# Mutating a nanobody against an Abyssicoccus albus PH domain-containing protein

A helical asparagine, able to donate and accept hydrogen bonds, marked the binding site on the target, a Pleckstrin Homology (PH) domain-containing protein from Abyssicoccus albus. The structures and binding effects described here, however plausible, were computed and never measured.

Target: MKLNELKFDELYPTEKVGPSVVGTVEYEIEGQSEYKAAYILTNERLIMNALMKDEVYQRNIPYNAIQSGFIQEDDLFLQMGEMRVKMKDIIEGDKEQFVEYLNEQLNK

Starting nanobody: QVQLQESGGGLVQPGGSLRLSCAASGDISSALAAGWYRQSPGKQRELVATINSEGSTKHVYSVKGRFTISRENAKNAWYLQMNSLKPEDTGVYYCHAFWPPFRDSWGQGTQVTVSS

Predicted starting complex, target first:
């Protein structure tokens, strides 16, 4: 199962797939849930596919919900409101390219 | 899980106006983004507009200047004012909201038909 793949019929009519990364997502709150996930950027949104138990859990994250993305200590972070959400142990994708593309979308 | 319900759809002539409402079953003040999407016959669902928790809005090009998203946290609701409606605006309109870190909800949809 490839978390960073989308089928054509999942995209909006004007949407084009951009960079993606696959890694382990954890919360910046004292939580602790870790799960393998892909972040997939498009020209319109961030799509998260997370593997939880035996199911892929997909979330639609509007760019208006994200303030920034950045890399700190080799980990990828998304700033969403007061939360800073970490993805560690990135095994697929170019995290620098991902962050560059993301910040371009956020500034559009 | 917060539940979302659309209202305000209907049949309207070209050039007319409609106001869609999305009512949430719980607090939306913590939602980082609220939005409207639409699905036209034979097409996939597409983004129409979003509004974030700070009130910043984004509208897709095809509706810019005609549609306005707004948000009323005190009523757990947000709205889409649709003016100068065209036949190509016909479709099912869905509301959507996102809460950190990874929770979202979709409404069931309301039909908008723009026809003579």
């Amino acid at each position: 199962m490839k978390l960073n793949e989308l089928k054509f019929d999942e995209l909006y009519p004007t949407e084009k797939v951009g960079p993606s990364v696959v890694g382990t997502v954890e919360y910046e709150i004292e939580g602790q849930s870790e799960y393998k996930a892909a972040y997939i950027l498009t020209n319109e949104r961030l799509i998260m596919n997370a593997l939880m138990k035996d199911e892929v859990y997909q979330r639609n994250i509007p760019y208006n919900a994200i303030q920034s993305g950045f890399i700190q200590e080799d980990d990828l972070f998304l700033q969403m409101g007061e939360m800073r959400v970490k993805m560690k142990d990135i095994i697929e994708g170019d995290k620098e390219q991902f962050v560059e593309y993301l910040n371009e979308q956020l500034n559009k | 899980q917060v539940q979302l319900q659309e209202s305000g759809g209907g049949l309207v002539q070209p050039g007319g106006s409609l106001r869609l409402s999305c009512a949430a079953s719980g607090d939306i003040s913590s939602a980082l983004a609220a939005g409207w999407y639409r699905q036209s016959p034979g097409k996939q669902r597409e983004l129409v507009a979003t509004i974030n928790s700070e009130g910043s809005t984004k509208h897709v090009y095809s509706v810019k200047g005609r549609f306005t998203i707004s948000r009323e946290n005190a009523k757990n609701a947000w709205y889409l004012q649709m003016n100068s409606l065209k036949p190509e605006d016909t479709g099912v309109y869905y509301c959507h909201a996102f809460w950190p870190p990874f929770r979202d909800s979709w409404g069931q949809g309301t039909q908008v038909t723009v026809s003579s």

Numbering is sequential along each chain, rather than following an antibody scheme. The nanobody's CDR2 loop met that asparagine, the target's Asn64, while CDR1 lay against Ala65 and CDR3 covered a largely hydrophobic patch of strands. Each round mutated the incumbent, the best design so far, and was compared with it. Mutated residues always belong to the nanobody, and their contact partners to the target.

## Round 1: Lys58 to Thr, Phe98 to Val, Phe102 to Asp

These mutations brought a large predicted loss, with no reliable model of the complex. In CDR2, Lys58 had hydrogen-bonded to the target's Lys108 backbone. In CDR3, Phe98 had covered Ile61 and Pro62, and Phe102 had rested against Val25, Met48 and Val85. Placing a charge among such nonpolar residues was probably costly, although no mutation was tested alone.

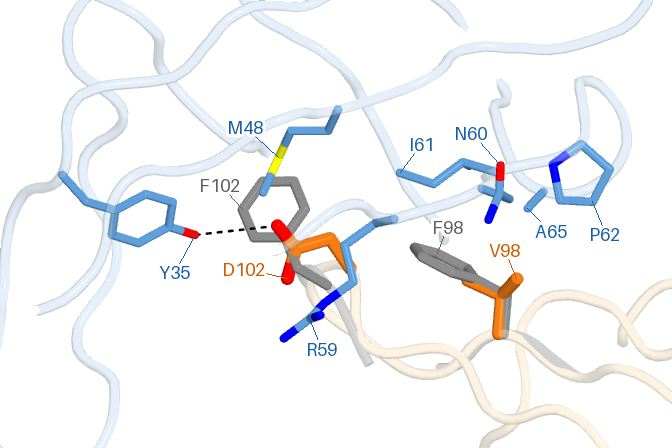
Phe102 to Asp and Phe98 to Val near the target's Met48, Ile61 and Pro62, with old side chains gray, new ones orange and target residues blue. These views use one predicted model apiece and draw its polar contacts as dashes; the text goes by what most predictions agree on, which may be fewer bonds.

## Round 2: Leu32 to Ile, Ile51 to Val, Thr57 to Asp

This variant underperformed in silico. In CDR1, Ile32 kept leucine's contacts with the target's Ala65 and Met80 but missed Gly81. Positions 51 and 57 in CDR2 only grazed Asn64, before and after. The framework's Tyr37 also lost its hydrogen bond to the target's Asn60, hinting at a small change in fit.

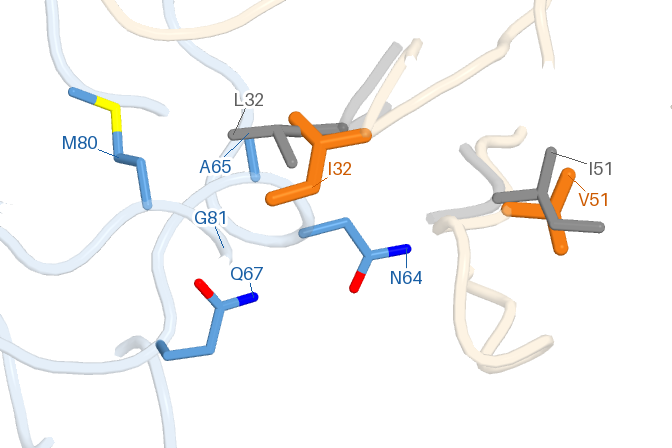
Leu32 to Ile and Ile51 to Val beside the target's Asn64, Ala65, Met80 and Gly81.

## Round 3: Asn52 to Thr, Arg103 to His, Asp104 to Glu

The trio was predicted to impair binding severely. In CDR2, Thr52 lacked asparagine's hydrogen bond to the target's Asn64 backbone. In CDR3, His103 merely brushed Arg59, while the longer Glu104 preserved the salt bridge to Arg59 but lost the bond to the Asn60 backbone. Keeping the charge was apparently not enough.

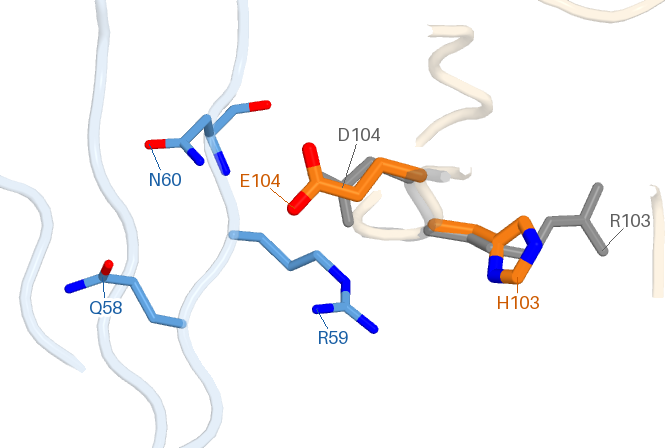
Asp104 to Glu and Arg103 to His near the target's Arg59 and Asn60.

## Round 4: Ala33 to Leu, Ser56 to Arg

A large predicted loss followed. The bulkier Leu33 in CDR1 traded the target's Pro62 for Asn64 while keeping Ala65. In CDR2, Arg56 found no stable partner, and the backbone hydrogen bond from this position to Asn64 disappeared. The larger side chains seemed poorly accommodated in this binding orientation.

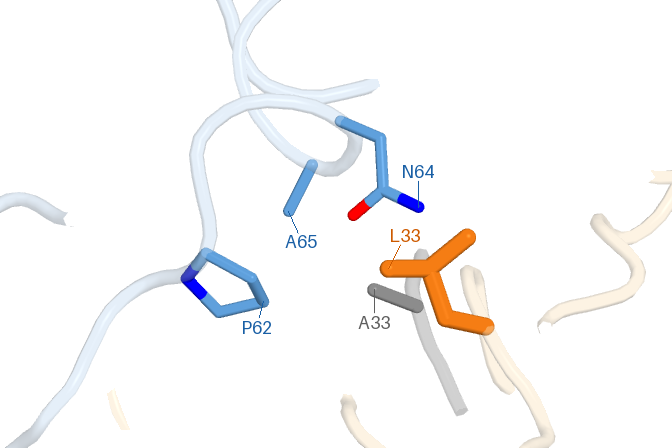
Ala33 to Leu beside the target's Pro62, Asn64 and Ala65.

## Round 5: Leu32 to Ile, Asn52 to Trp, Phe98 to Glu

This combination was predicted to destabilize the complex greatly, leaving its arrangement uncertain. Trp52 may have crowded the target's Asn64, and Glu98 put a charge where a ring had covered Ile61 and Met80. Their effects could not be separated from that of Ile32.

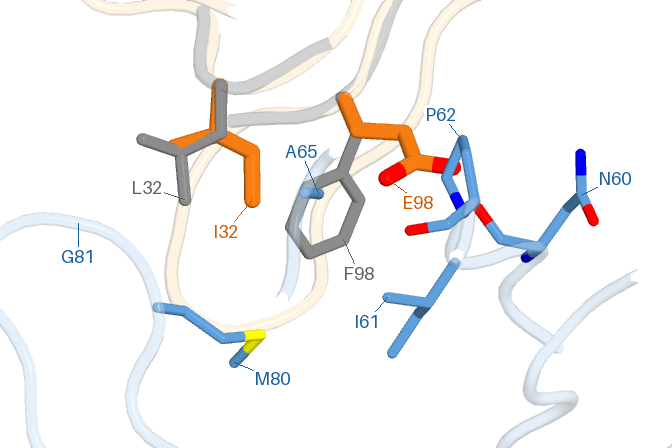
Phe98 to Glu and Leu32 to Ile, overlaid on the earlier design's pose near the target's Ile61, Ala65 and Met80.

## Round 6: Phe102 to Trp, Asp104 to Trp

The paired CDR3 tryptophans were predicted to diminish binding sharply, and no dependable binding mode emerged. Trp102 enlarged the ring facing the hydrophobic patch, while Trp104 removed the acid that had paired with the target's Arg59.

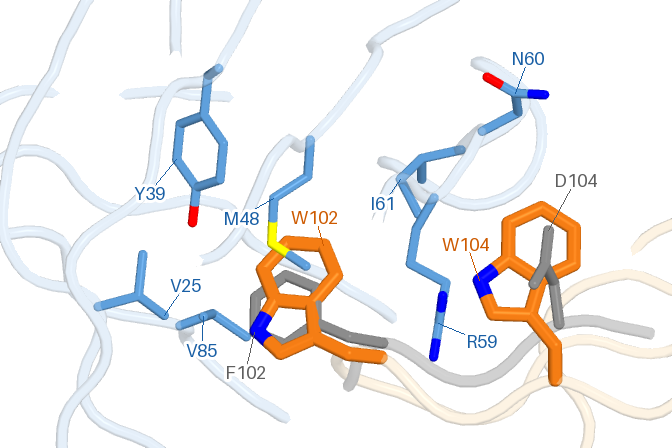
Phe102 to Trp and Asp104 to Trp near the target's Val25, Met48, Arg59 and Asn60.

## Round 7: Phe98 to Leu, Phe102 to Trp

Predicted binding was essentially unchanged, so the incumbent stayed. The smaller Leu98 retained only the target's Ile61, while Trp102 occupied the hydrophobic patch and reached Tyr27. Tryptophan could therefore fit here, making Trp104, or the combined bulk, the likelier problem in round 6.

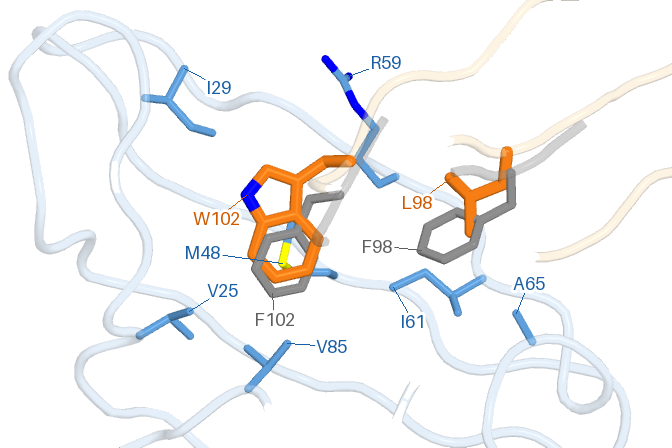
Phe102 to Trp and Phe98 to Leu against the target's Val25, Met48, Ile61 and Val85.

## Round 8: Phe98 to Tyr, Asp104 to Tyr

The result was a predicted loss. Tyr98 kept phenylalanine's contacts. Tyr104 leaned on the target's Arg59 but formed neither the salt bridge nor the hydrogen bond to Asn60, suggesting that aspartate suited this position better in this orientation.

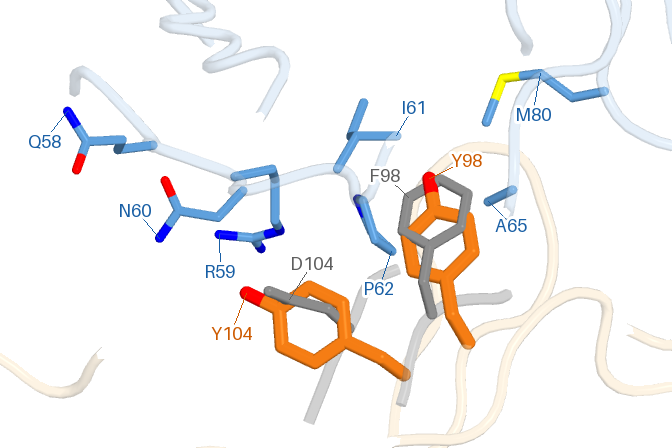
Phe98 to Tyr and Asp104 to Tyr beside the target's Arg59, Asn60, Ile61 and Met80.

## Round 9: Asn52 to Leu, Phe102 to Tyr

This pair performed about as well as the incumbent in silico and was not kept. Leu52 still touched the target's Asn64 but could not hydrogen-bond to it. Tyr102 preserved most of the ring's packing and added a hydrogen bond to Tyr39, so the two effects may have cancelled.

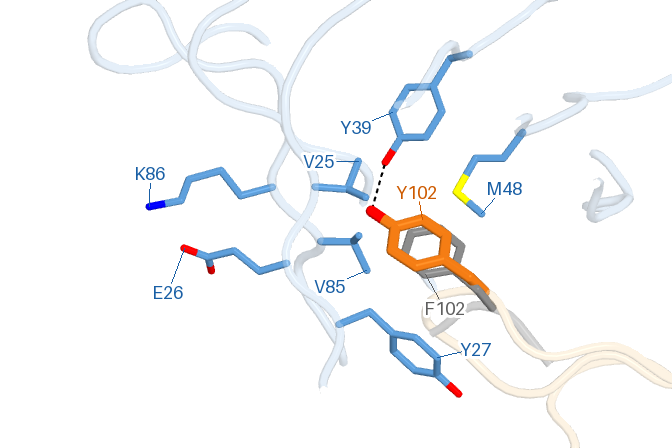
Phe102 to Tyr among the target's Val25, Tyr27, Tyr39 and Met48.

## Round 10: Ala33 to Leu, Thr50 to Lys, Ile51 to Val

Binding was predicted to be greatly impaired, and the nanobody could not be placed reliably. In CDR2, the compact Thr50 had hydrogen-bonded to the target's Asn64. A long, charged lysine may have been hard to fit there, especially with Leu33 added nearby, while Val51 changed only a marginal contact.

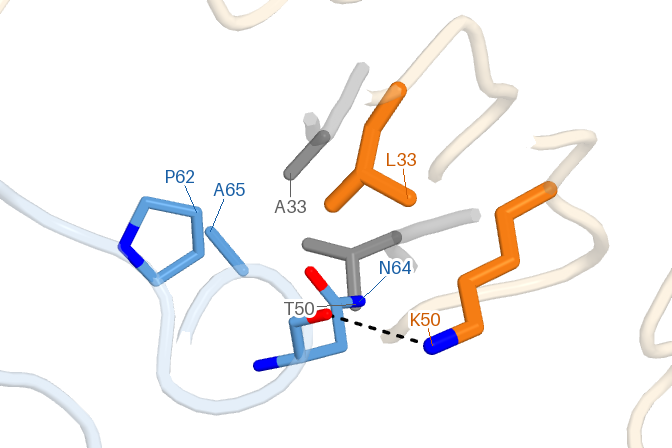
Ala33 to Leu and Thr50 to Lys near the target's Pro62, Asn64 and Ala65.

## Round 11: Leu32 to Tyr, Phe98 to Leu

These mutations were roughly neutral in silico, and the starting design remained the incumbent. Tyr32 held on to the target's Ala65 and Met80, and Leu98 again touched only Ile61. The nanobody's Phe102 picked up Met80, perhaps offsetting the reduced packing.

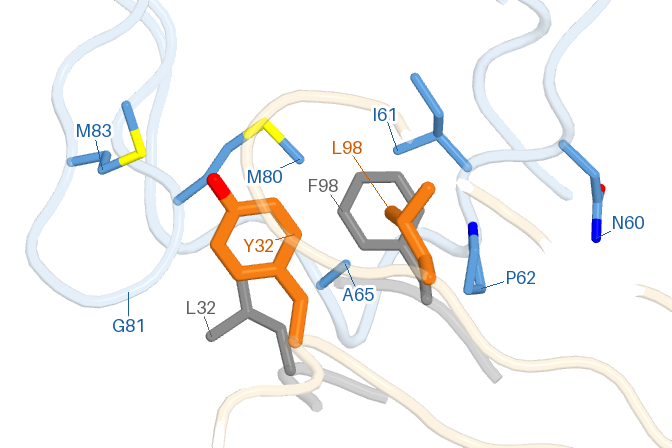
Phe98 to Leu and Leu32 to Tyr near the target's Ile61, Ala65 and Met80.

## Round 12: Thr57 to Ile, Phe98 to Leu

The pair yielded a predicted gain and became the incumbent. Ile57 had no lasting contact, and Leu98 kept only the target's Ile61. Elsewhere in CDR3, His96 gained a hydrogen bond to Asn60, Pro101 reached Val85 and Phe102 reached Met80. The loop may have settled better, but Leu98 had appeared in two neutral variants and could not take sole credit.

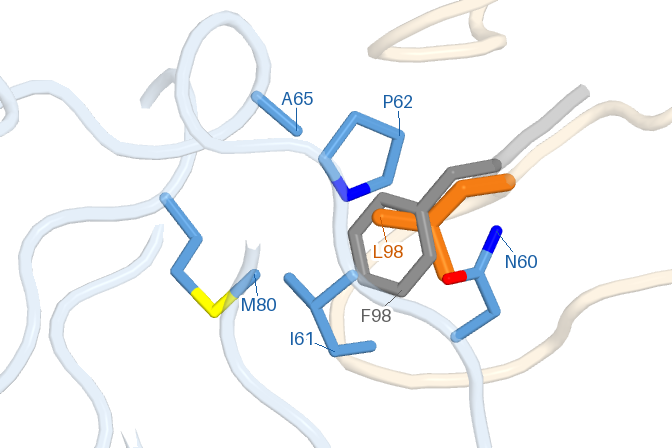
Phe98 to Leu beside the target's Ile61, Pro62 and Met80.

## Round 13: Ala33 to Leu, Ser56 to Arg, Pro100 to Asp

These mutations were predicted to stabilize the complex, and all were carried forward. The nanobody shifted on the target. Leu33 spanned Pro62, Asn64 and Ala65, where alanine had touched only Pro62. Arg56 kept the backbone bond to Asn64 and added hydrogen bonds to the Leu106 and Lys108 backbones. In CDR3, proline had only skimmed Met83, whereas Asp100 lay against it and hydrogen-bonded to Tyr27.

Leu33 and Arg56 had produced a large predicted loss in round 4. Their value thus appeared to depend on Asp100, the round 12 mutations, or both.

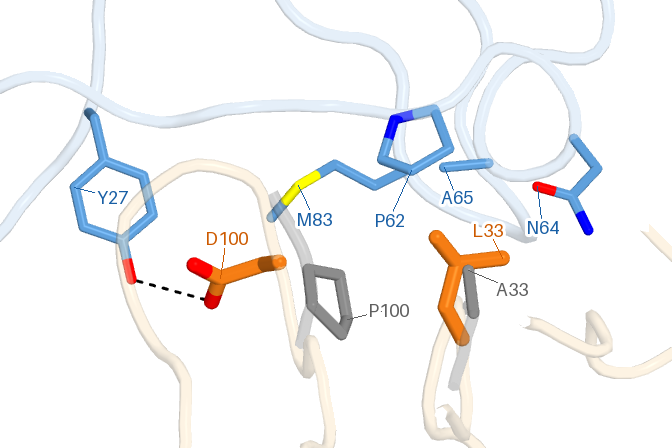
Ala33 to Leu and Pro100 to Asp with the target's Tyr27, Pro62, Asn64 and Met83.

## Round 14: Ile57 to Thr, Trp99 to Phe

This variant outperformed the incumbent in silico and replaced it. Position 57, restored to threonine, still only grazed the target's Asn64, and neither ring at position 99 in CDR3 made a stable contact. Direct contacts therefore did not explain the result. The effect may have been indirect: the nanobody's Asn52 gained a hydrogen bond to Asn64 and Lys58 one to the Lys108 backbone, although Arg56 lost its bond to Leu106.

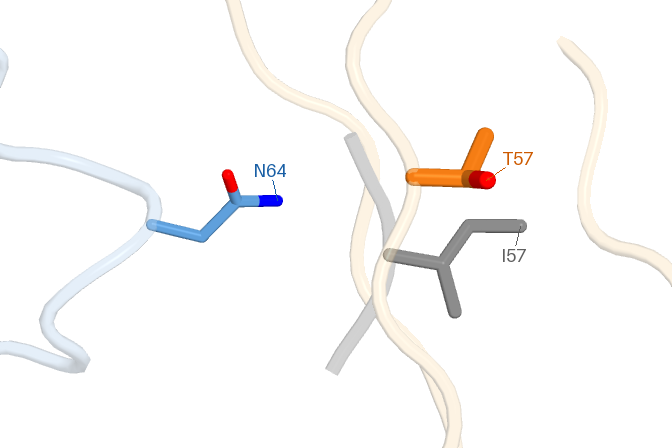
Ile57 to Thr near the target's Asn64.

## Round 15: Leu32 to Arg, Asp100 to Glu, Phe102 to Glu

The predicted loss was large, with no trustworthy complex. Leu32 had touched the target's Met80, and Phe102 now sat among Val25, Tyr27, Ile29, Tyr35 and Met48. Charges probably suited neither spot, and the longer Glu100 may have disturbed the bond to Tyr27.

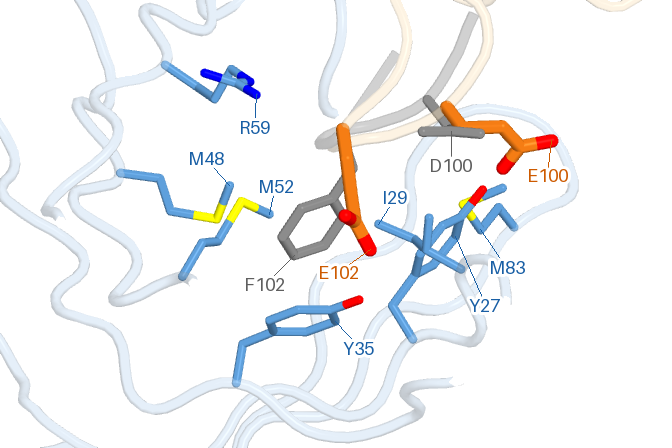
Phe102 to Glu and Asp100 to Glu, overlaid on the earlier design's pose near the target's Tyr27, Ile29, Tyr35 and Met48.

## Round 16: Thr50 to Leu, Glu54 to Leu

These CDR2 leucines were predicted to destabilize the complex markedly. Leu54 touched the target's Gln67, as glutamate had. Leu50 packed against Pro62 and Asn64 but lacked threonine's hydrogen bond, and the nanobody's Asn52 lost a bond to Asn64 too. Nonpolar packing seemed a poor substitute for that network.

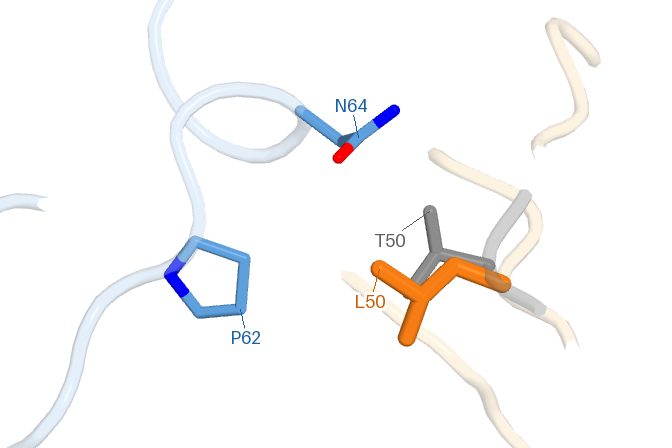
Thr50 to Leu beside the target's Pro62 and Asn64.

## Round 17: Leu33 to Gln, Arg56 to Phe

The variant underperformed badly in silico. Gln33 gained a hydrogen bond to the target's Asn64 but gave up packing against it and Ala65. Phe56 lost the backbone bond to Asn64, and Asn52 also lost a bond there. The new hydrogen bond apparently could not repay these losses.

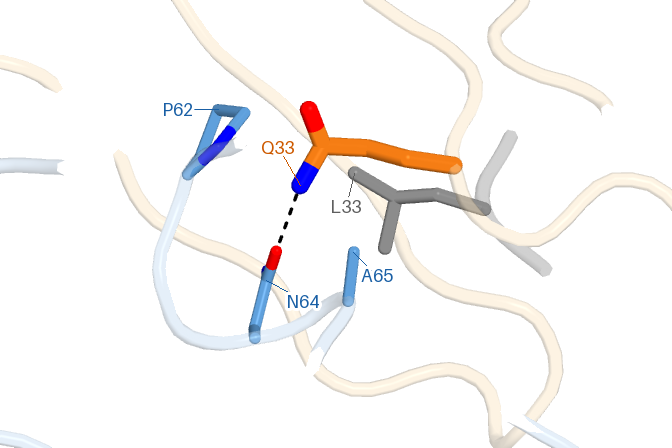
Leu33 to Gln against the target's Pro62, Asn64 and Ala65.

## Round 18: Thr50 to Val, Arg56 to Thr, Pro101 to Lys

Together these were predicted to diminish binding greatly, and no convincing complex formed. Val50 removed the hydroxyl that bonded to the target's Asn64, and Thr56 altered another of its partners. In CDR3, Lys101 put a flexible, charged side chain where proline had met Met80 and Val85. Any of these could have contributed.

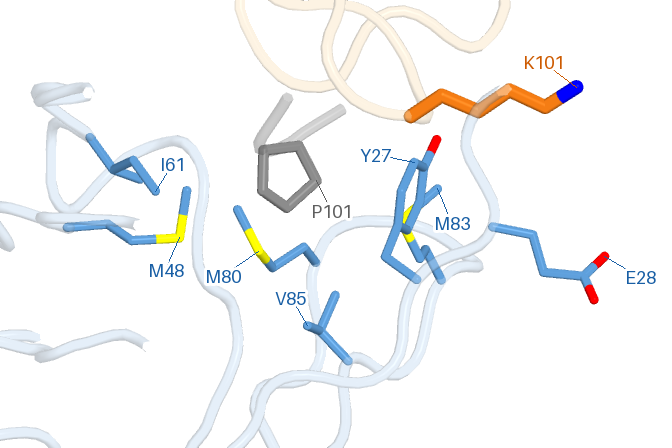
Pro101 to Lys, overlaid on the earlier design's pose near the target's Met80, Met83 and Val85.

## The resulting design

The round 14 design was the best overall, with a large predicted gain over the start and a confidently modelled interface. It carried Ala33 to Leu, Ser56 to Arg, Phe98 to Leu, Trp99 to Phe and Pro100 to Asp.

Final nanobody: QVQLQESGGGLVQPGGSLRLSCAASGDISSALLAGWYRQSPGKQRELVATINSEGRTKHVYSVKGRFTISRENAKNAWYLQMNSLKPEDTGVYYCHALFDPFRDSWGQGTQVTVSS

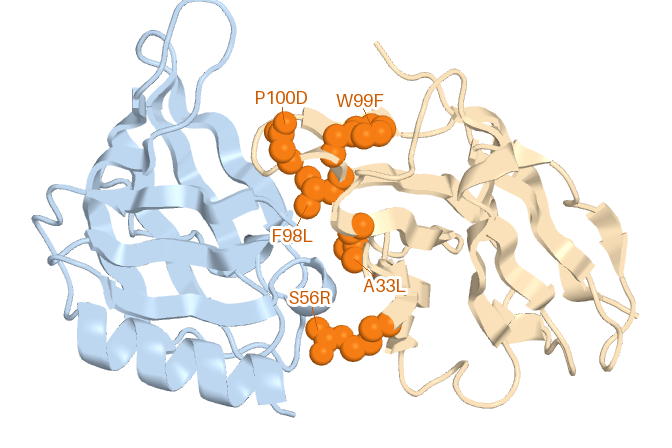
The whole final complex, with the target pale blue, the nanobody pale orange and side chains that differ from the start as orange spheres.

## What this target wants from a binder

The predictions favored hydrogen-bonding partners around the target's Asn64, supplied by the nanobody's Thr50, Asn52 and the backbone of Arg56, with Lys58 reaching the target's Lys108. Beside these, they favored nonpolar packing from Leu33 on Pro62 and Ala65, and from Leu32 on Met80.

In CDR3, they favored an aromatic ring at position 102 for the patch around the target's Val25 and Met48, Pro101 against Met80 and Val85, and a short acid at position 100 facing Tyr27. Asp104 paired with the target's Arg59 in the starting orientation but was not among the final contacts.

The predictions argued against charges at positions 32, 98, 101 and 102, and against replacing Thr50 or Asp104. Because mutations always came in groups, these preferences remain inferences, and as Leu33 and Arg56 showed, they can depend on the rest of the binder.